# Side-chain substitutions in a minibinder for a Paraconexibacter ATPase domain

The target was a histidine kinase/HSP90-like ATPase domain-containing protein from Paraconexibacter, possibly a single domain of it: MTGAEPTTLAARQLDGVRLDLAIGPLLAPALARTVGALAARADLTLDRLDDAVLVADAISHGATAEAVDDRLPIRVETRPGALTLRIGPLRDGGARRLLDGADDAVPGAQIIQRLASRARVSGGGSRNEYLVVELLQEGTP

The starting design was a 91-residue minibinder: RRRRRRSGGGDESTFIFRLSPNRTLEIRITRNGDIYRVVVTLREDDDDEEEEEEEDEELPPNAVRLPIPASKNPEDVLDQASFVLRYLSAN

Predicted structure:
């Protein structure tokens, strides 16, 4: 019941948001709050909303090293039962490292891979690489 | 290697919400030292008649800025921005 209330009750046509976040103490809480609110607007179950917030936290921790010019552009989009994050542009290979966890095989990459319905690298090359993560409502046929 | 990015400025985070085709809410959070400031700008085209795509002038002065107290705590500024977002989105 709770958790789905904060922002979405007021946002009638808020289907997404564009963020351009500076690397720093604001990054993780800003992304988590945004993702939580939009997941609630997308009518995700509470469990899926929690998953989305965990994925956002993993992205926040992993993306700091992959940001270009200490900025992290993120688009968060919603549709009924679905939430999509597009993170980038990232450093060359950065989206792959976030997804695969090449050097730190356990932390954020496993969270993203376990909890996201789909995660992929889009684009390629310098300053044109994005991580795309989708969370669909759990248990839907 | 030795490329510590020494930030000389531009610790700025921007949230852009498209509330409708002609209403954009921009929340800009800047950091100077340890202090965060928030500026909220609501841009609305003059659309009480019909939708217009573009005019030949600069944006009109119908943008609204709301003063929000500066803070050293990033959670405070996010709480304030979220509160303003909810208020403006309800209207």
């Amino acid at each position: 019941m709770t958790g789905a209330e904060p922002t979405t009750l007021a946002a009638r046509q808020l289907d997404g948001v564009r963020l351009d976040l500076a690397i720093g103490p604001l990054l993780a809480p800003a992304l988590a709050r945004t993702v939580g609110a939009l997941a609630a607007r997308a009518d995700l179950t509470l469990d899926r909303l929690d998953d989305a917030v965990l994925v956002a936290d993993a992205i926040s921790h992993g993306a700091t090293a992959e940001a270009v010019d200490d900025r992290l552009p993120i688009r968060v989009e919603t549709r009924p039962g679905a939430l999509t994050l597009r993170i980038g542009p990232l450093r060359d290979g950065g989206a792959r490292r976030l997804l695969d966890g090449a050097d730190d095989a356990v932390p954020g990459a496993q969270i993203i891979q376990r909890l996201a319905s789909r995660a992929r690298v889009s684009g390629g090359g310098s300053r044109n690489e994005y991580l795309v993560v989708e969370l669909l409502q759990e248990g839907t046929p | 290697r030795r490329r510590r990015r020494r930030s000389g400025g531009g610790d700025e985070s921007t949230f852009i919400f498209r509330l409708s085709p002609n209403r954009t809410l921009e929340i800009r959070i800047t950091r100077n030292g340890d202090i965060y400031r928030v500026v909220v700008t609501l841009r609305e085209d003059d659309d009480d008649e019909e939708e217009e795509e573009e005019e030949d002038e600069e944006l009109p002065p119908n943008a609204v800025r709301l003063p929000i107290p500066a803070s050293k705590n990033p959670e405070d500024v996010l709480d304030q921005a979220s509160f303003v977002l909810r208020y403006l989105s309800a209207n």

The site combined a target strand, Asp15 to Ala22, with a helical face bearing Leu26, Pro29, Ala30 and Arg33. The binder's first strand paired with the target strand through backbone hydrogen bonds, while its helix lay against the helical face. All structures and effects on binding described here were computed predictions, not measurements. Below, residues belong to the binder unless assigned to the target.

## Variant 1

With glycine in place of Arg18, the design ranked lower than the start. This first-strand arginine had only grazed target Gln13, and glycine only grazed target Gly16. Nearby, Phe17 lost its contact with target Leu14. Glycine's flexibility may have loosened a stretch of strand that had little support here.

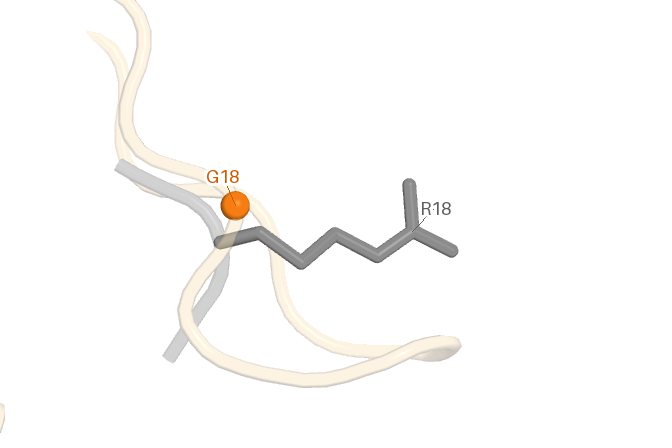
Glycine in place of Arg18, with no target residue near enough to draw; close-ups show old side chains in gray, new ones in orange and target residues in blue. Only one of the repeated predictions is pictured each time, with dashes for its possible hydrogen bonds; a bond that most other predictions lack is treated as absent in the text.

## Variant 2

Glutamate in place of Arg5, together with tyrosine in place of Phe15, Arg18 and Leu85, was predicted to be deleterious. No reliable binding mode emerged. Of the original residues, only Phe15 had been well packed, against target Leu19, Leu21 and Ala30. A hydroxyl in that nonpolar patch was a plausible cause, though any of the substitutions could have contributed.

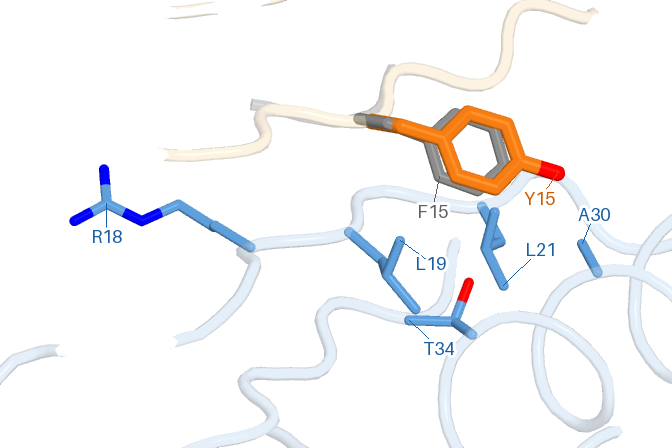
Tyrosine in place of Phe15, with target Arg18, Leu19, Leu21, Ala30 and Thr34.

## Variant 3

This variant carried lysine in place of Thr14, serine in place of Leu19 and glutamate in place of Ser82, and it came out behind in the prediction. Lys14 preserved the backbone bond to target Asp20, while Ser19 lost leucine's faint contacts with target Gln13 and Leu14. The binder shifted, Glu82 formed a salt bridge with target Arg33, and Tyr36 settled against target Leu26. Added contacts thus did not guarantee a better design.

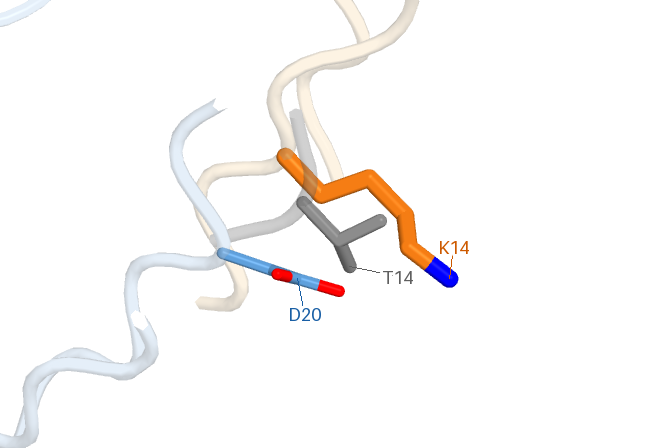
Lysine in place of Thr14, beside target Asp20.

## Variant 4

Glutamate in place of Arg18 and Asp79, valine in place of Ile29 and threonine in place of Glu75 gave a design that was inferior by the score. Val29 still met target Leu26, Glu79 still paired with target Arg33, and Glu18 made only glancing contacts. The clearest loss was in the helix, where Thr75 kept neither the salt bridge to target Arg33 nor the packing on target Pro29. That may explain the decline.

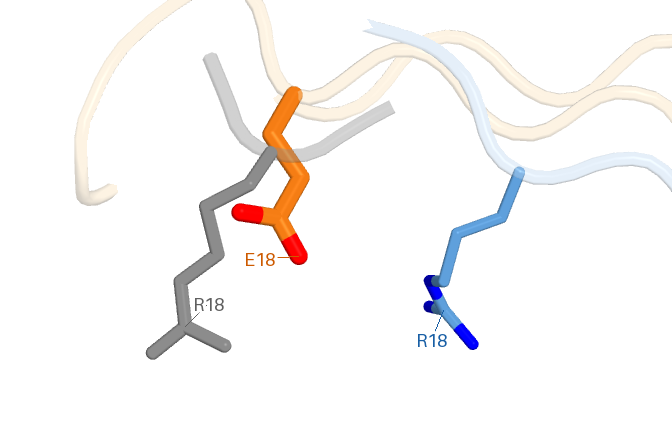
Glutamate in place of binder Arg18, near target Arg18.

## Variant 5

With tryptophan in place of Tyr36, leucine in place of Pro74 and phenylalanine in place of Leu85, the design was predicted to bind more tightly. On the third strand, Trp36 rested firmly on target Pro25 and Leu26, which tyrosine had only brushed. In the helix, Leu74 added target Pro25 to the existing Leu26 contact, and Phe85 reached target Leu14, although Phe17 lost it. Larger hydrophobic side chains probably covered these nonpolar surfaces better. All three were carried forward in the new running best.

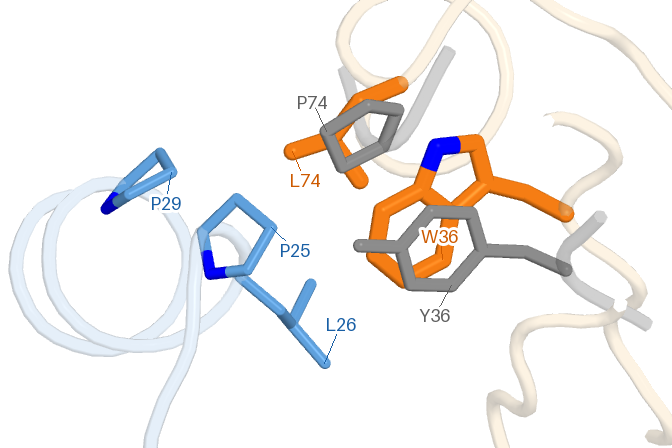
Leucine in place of Pro74 and tryptophan in place of Tyr36, with target Pro25, Leu26 and Pro29.

## Variant 6

Phenylalanine in place of Glu12 and tyrosine in place of Leu74 ranked far lower than the running best, and the complex could not be modelled with confidence. Glu12, just before the first strand, had made a backbone-mediated hydrogen bond to target Arg71, and Leu74 had covered target Pro25 and Leu26. Either aromatic ring might have crowded this end of the site.

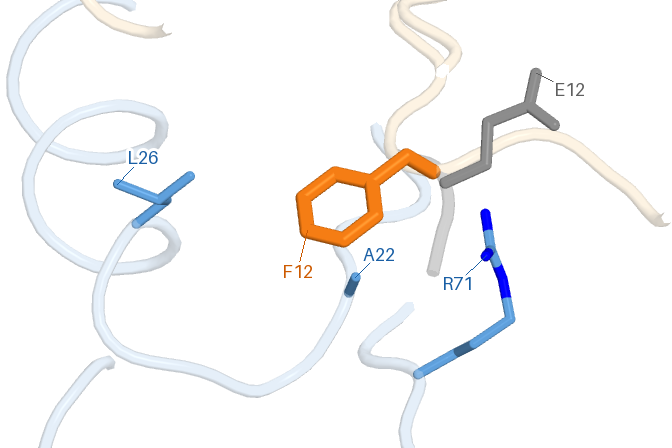
Phenylalanine in place of Glu12, with target Ala22, Leu26 and Arg71.

## Variant 7

The design with glutamate in place of Ile16, isoleucine in place of Leu19 and alanine in place of Ser89 was predicted to bind more weakly. Glu16 kept the backbone pairing with target Arg18, and Ala89, like serine, just reached target Arg41. Ile19 lost marginal contacts with target Arg12 and Leu14. These small differences offered no clear explanation.

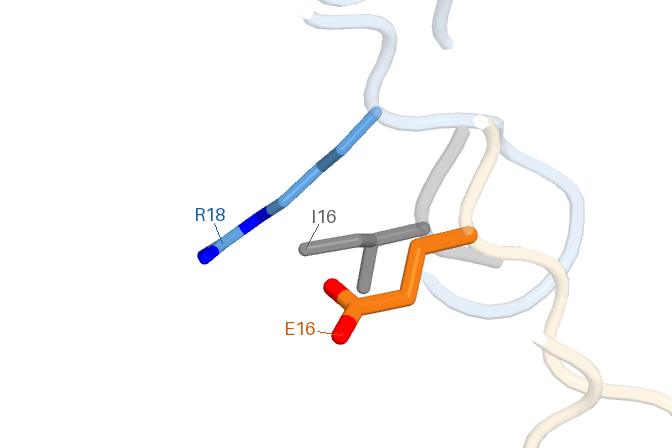
Glutamate in place of Ile16, beside target Arg18.

## Variant 8

Threonine in place of Arg4, serine in place of Glu12 and aspartate in place of Leu78 came out far behind in the prediction, with no dependable placement on the target. Arg4 had lacked a stable partner, and Glu12 had bonded to target Arg71. Leu78 had sat centrally against target Leu26, Pro29, Ala30 and Arg33. Burying a carboxylate on mostly nonpolar surface is costly, making Asp78 the likeliest cause, although it was not tested alone.

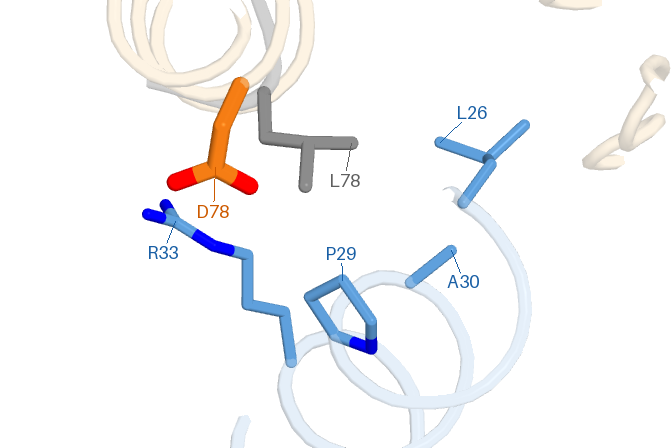
Aspartate in place of Leu78, laid onto the earlier design's pose, with target Leu26, Pro29, Ala30 and Arg33.

## Variant 9

Methionine in place of Ser82 was predicted to be beneficial. Serine had scarcely reached target Arg33 from the helix, whereas methionine lay against it. Ser89 also gained a hydrogen bond to target Arg41. Arginine has a hydrocarbon stem beneath its charged tip, and a long, flexible, nonpolar side chain probably suited that surface. This variant became the running best.

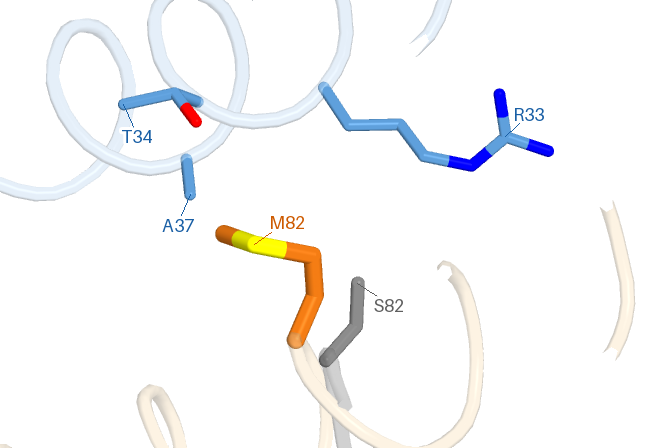
Methionine in place of Ser82, with target Arg33, Thr34 and Ala37.

## Variant 10

Glutamate in place of Ile16, this time alone, ranked level with the running best. It retained the backbone bond to target Arg18 and added a salt bridge to the same residue. Exposed ion pairs compete with water, and glutamate favors strands less than isoleucine does, which may explain the lack of net gain. Ile16 stayed.

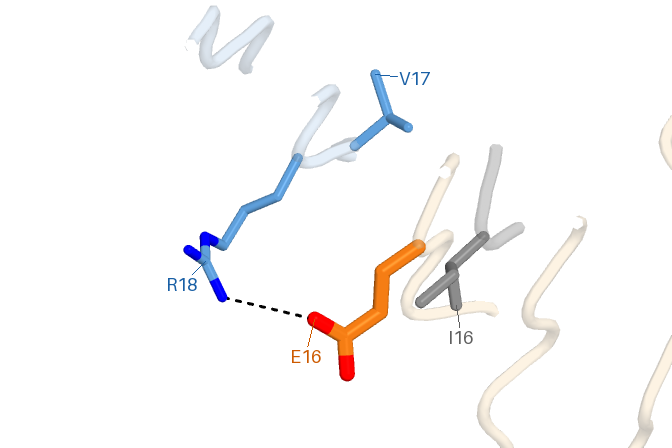
Glutamate in place of Ile16, with target Val17 and Arg18.

## Variant 11

Glycine in place of Arg18 was predicted to be neutral in this background. Unlike in the starting design, position 18 now made a backbone hydrogen bond with target Gly16, and glycine preserved it. A better-anchored strand may have tolerated the extra flexibility. The running best was unchanged.

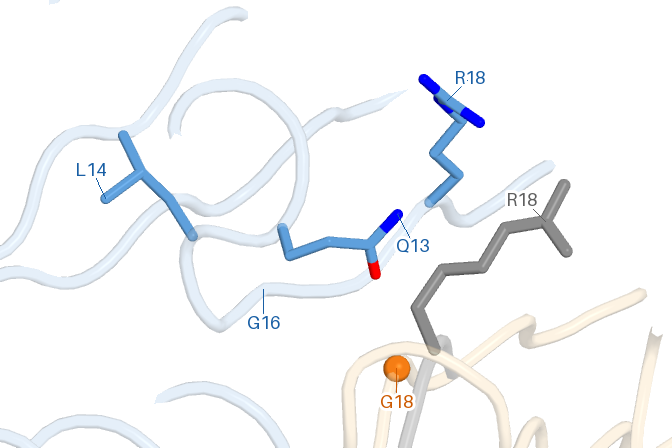
Glycine in place of binder Arg18, with target Gln13, Leu14, Gly16 and Arg18.

## Variant 12

With glycine in place of Asp45, the ranking stayed about the same. Neither residue made lasting contact with the target from this loop, so the position apparently contributed little to the interface. The substitution was not retained.

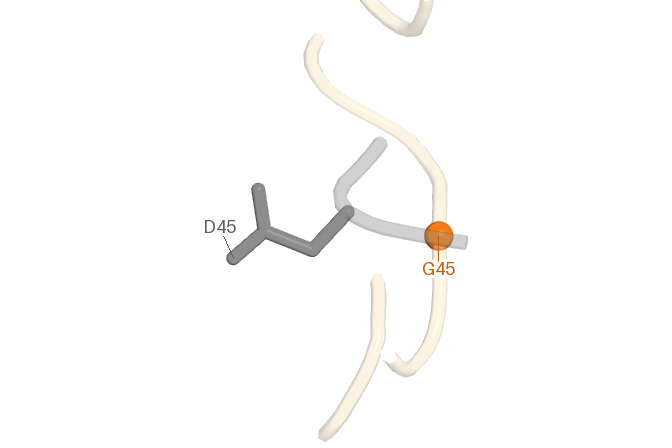
Glycine in place of Asp45, with no target residue near enough to draw.

## Variant 13

Tyrosine in place of Phe15 was predicted to be strongly deleterious, and no credible bound arrangement remained. Phenylalanine had nestled against target Leu19, Leu21 and Ala30, and the only difference was a hydroxyl group. The patch presumably lacked room or a hydrogen-bonding partner for it. This isolated result supported the suspicion raised by variant 2.

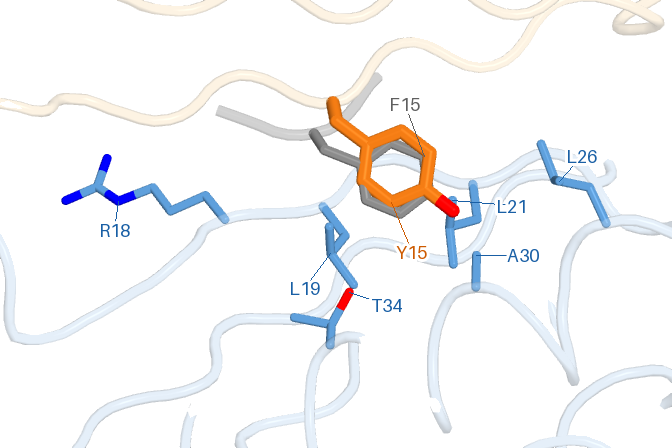
Tyrosine in place of Phe15, with target Arg18, Leu19, Leu21, Leu26, Ala30 and Thr34.

## Variant 14

Leucine in place of Phe15, combined with aspartate in place of Glu75, was superior by the score. Leu15 kept target Leu19 and Leu21 but no longer reached target Ala30, while Asp75 maintained the salt bridge to target Arg33. Each substitution preserved its position's chemistry in a smaller side chain, perhaps allowing a closer fit, but their effects could not be separated. Both entered the running best.

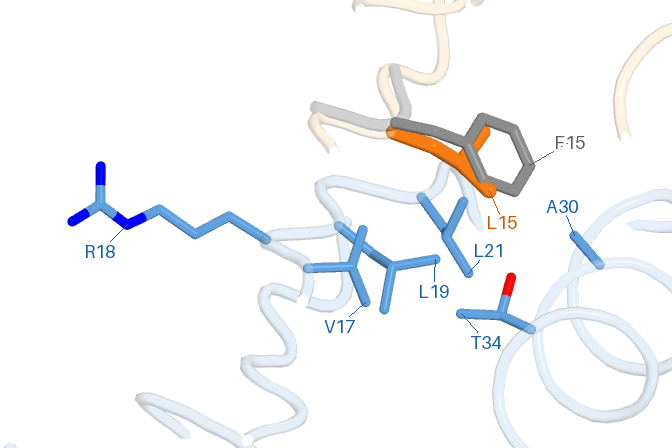
Leucine in place of Phe15, with target Val17, Arg18, Leu19, Leu21, Ala30 and Thr34.

## Variant 15

With threonine in place of Ser13 and glutamate in place of Asp75, the design ranked lower. Thr13 kept serine's contact with target Leu21 and its hydrogen bond to the backbone of target Ala22, and also reached target Leu26. Glu75 still paired with target Arg33. However, Leu15 lost target Leu21. The added methyl may have disturbed neighboring packing, or the longer acid may have fitted less well.

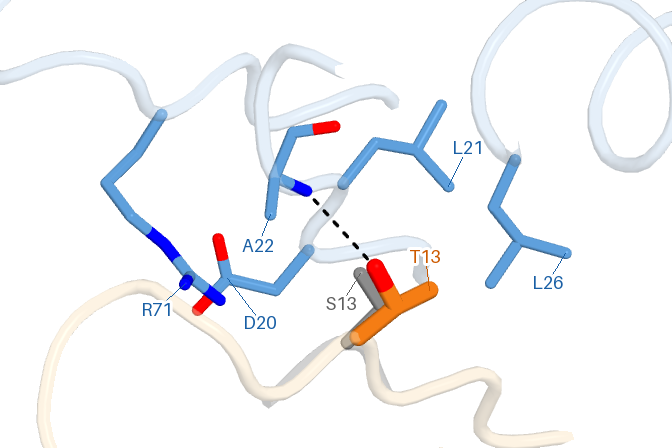
Threonine in place of Ser13, with target Asp20, Leu21, Ala22, Leu26 and Arg71.

## Variant 16

Glycine in place of Arg18 came out even with the running best in the prediction. The substitution removed a positive charge lying close to target Arg18, kept the bond to target Gly16 and added a backbone hydrogen bond to target Arg41. Phe85 also gained target Leu38. These apparent advantages produced no net benefit, and Arg18 remained.

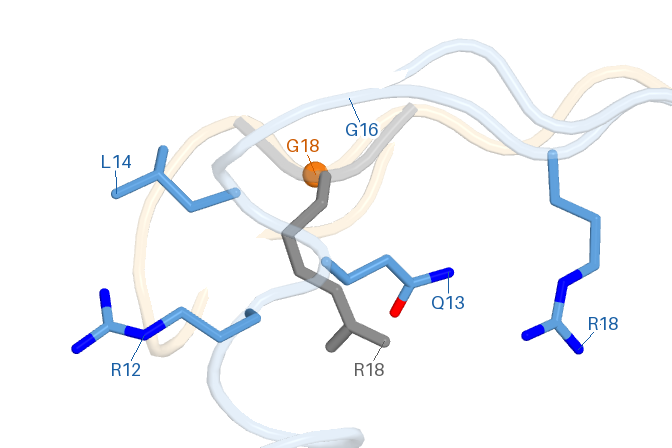
Glycine in place of binder Arg18, with target Arg12, Gln13, Leu14, Gly16 and Arg18.

## Variant 17

Tyrosine in place of Arg3, glycine in place of Arg18, aspartate in place of Glu58 and alanine in place of Ser89 together came out ahead in the prediction. Loop positions 3 and 58 had no steady target partner before or after. Gly18 removed the close like charges and paired with the backbones of both target Asp15 and Gly16. Ala89 exchanged serine's hydrogen bond to target Arg41 for backbone bonds to target Arg12 and Arg41, while Phe85 gained packing on target Leu14 and Leu38.

Gly18 alone had been neutral, and Ala89 had appeared in a lower-ranked variant, so the gain may have depended on the combination. All four substitutions passed into the running best.

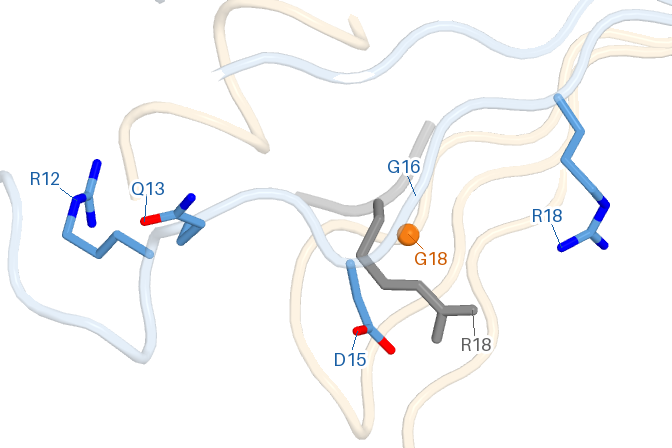
Glycine in place of binder Arg18, with target Arg12, Gln13, Asp15, Gly16 and Arg18.

## Variant 18

Glutamate in place of Ile16 was predicted to be neutral. Isoleucine's side-chain packing on target Arg18 disappeared and no salt bridge replaced it, but the backbone bond survived. As in variant 10, the main chain seemed to matter more than the side chain here. Ile16 was kept.

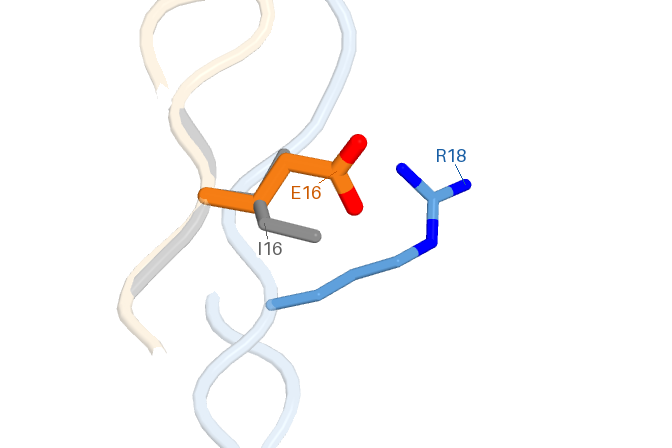
Glutamate in place of Ile16, next to target Arg18.

## The final design and what the target favored

The best design overall was variant 17, which ranked far higher than the start and had a confidently predicted interface.

Its sequence was: RRYRRRSGGGDESTLIFGLSPNRTLEIRITRNGDIWRVVVTLREDDDDEEEEEEEDEDLPPNAVRLPIPASKNLDDVLDQAMFVFRYLAAN

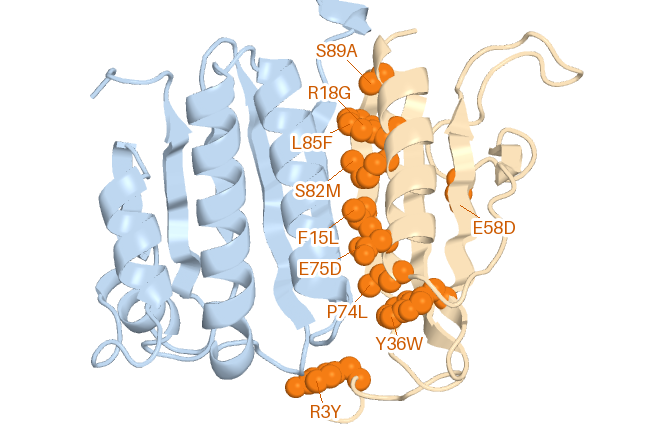
The final complex, with the target in pale blue, the binder in pale orange and side chains that differ from the start as orange spheres.

The predictions favored a binder strand that paired with the target's, joining positions 14, 16 and 18 to target Asp20, Arg18, and Gly16 and Asp15, respectively. Position 16 accepted isoleucine or glutamate, while glycine at 18 was tolerated only in the later backgrounds. Position 15 needed a wholly nonpolar side chain against target Leu19 and Leu21, with leucine in the best design. Beside it, the small Ser13 bonded to target Ala22, and Phe17 lay on target Val17 and Thr34.

On the helical face, the favored designs gathered hydrophobic Ile29, Trp36, Leu74 and Leu78 around target Leu26, with Phe85 covering target Leu14, Ala37 and Leu38. Target Arg33 was best served by acids at 75 and 79 together with nonpolar packing from Leu78 and Met82. At the edges, backbone-mediated bonds tied Glu12 to target Arg71 and the binder's last residues to target Arg12 and Arg41.

The clearest thing to avoid was tyrosine at 15. Less certainly, because they came with other substitutions, the predictions disfavored a charge at 78, aromatic rings at 12 or 74, threonine at 13 and loss of the acid at 75. Extra salt bridges brought no evident gain; the predictions instead favored well-fitted nonpolar packing around an intact strand pairing.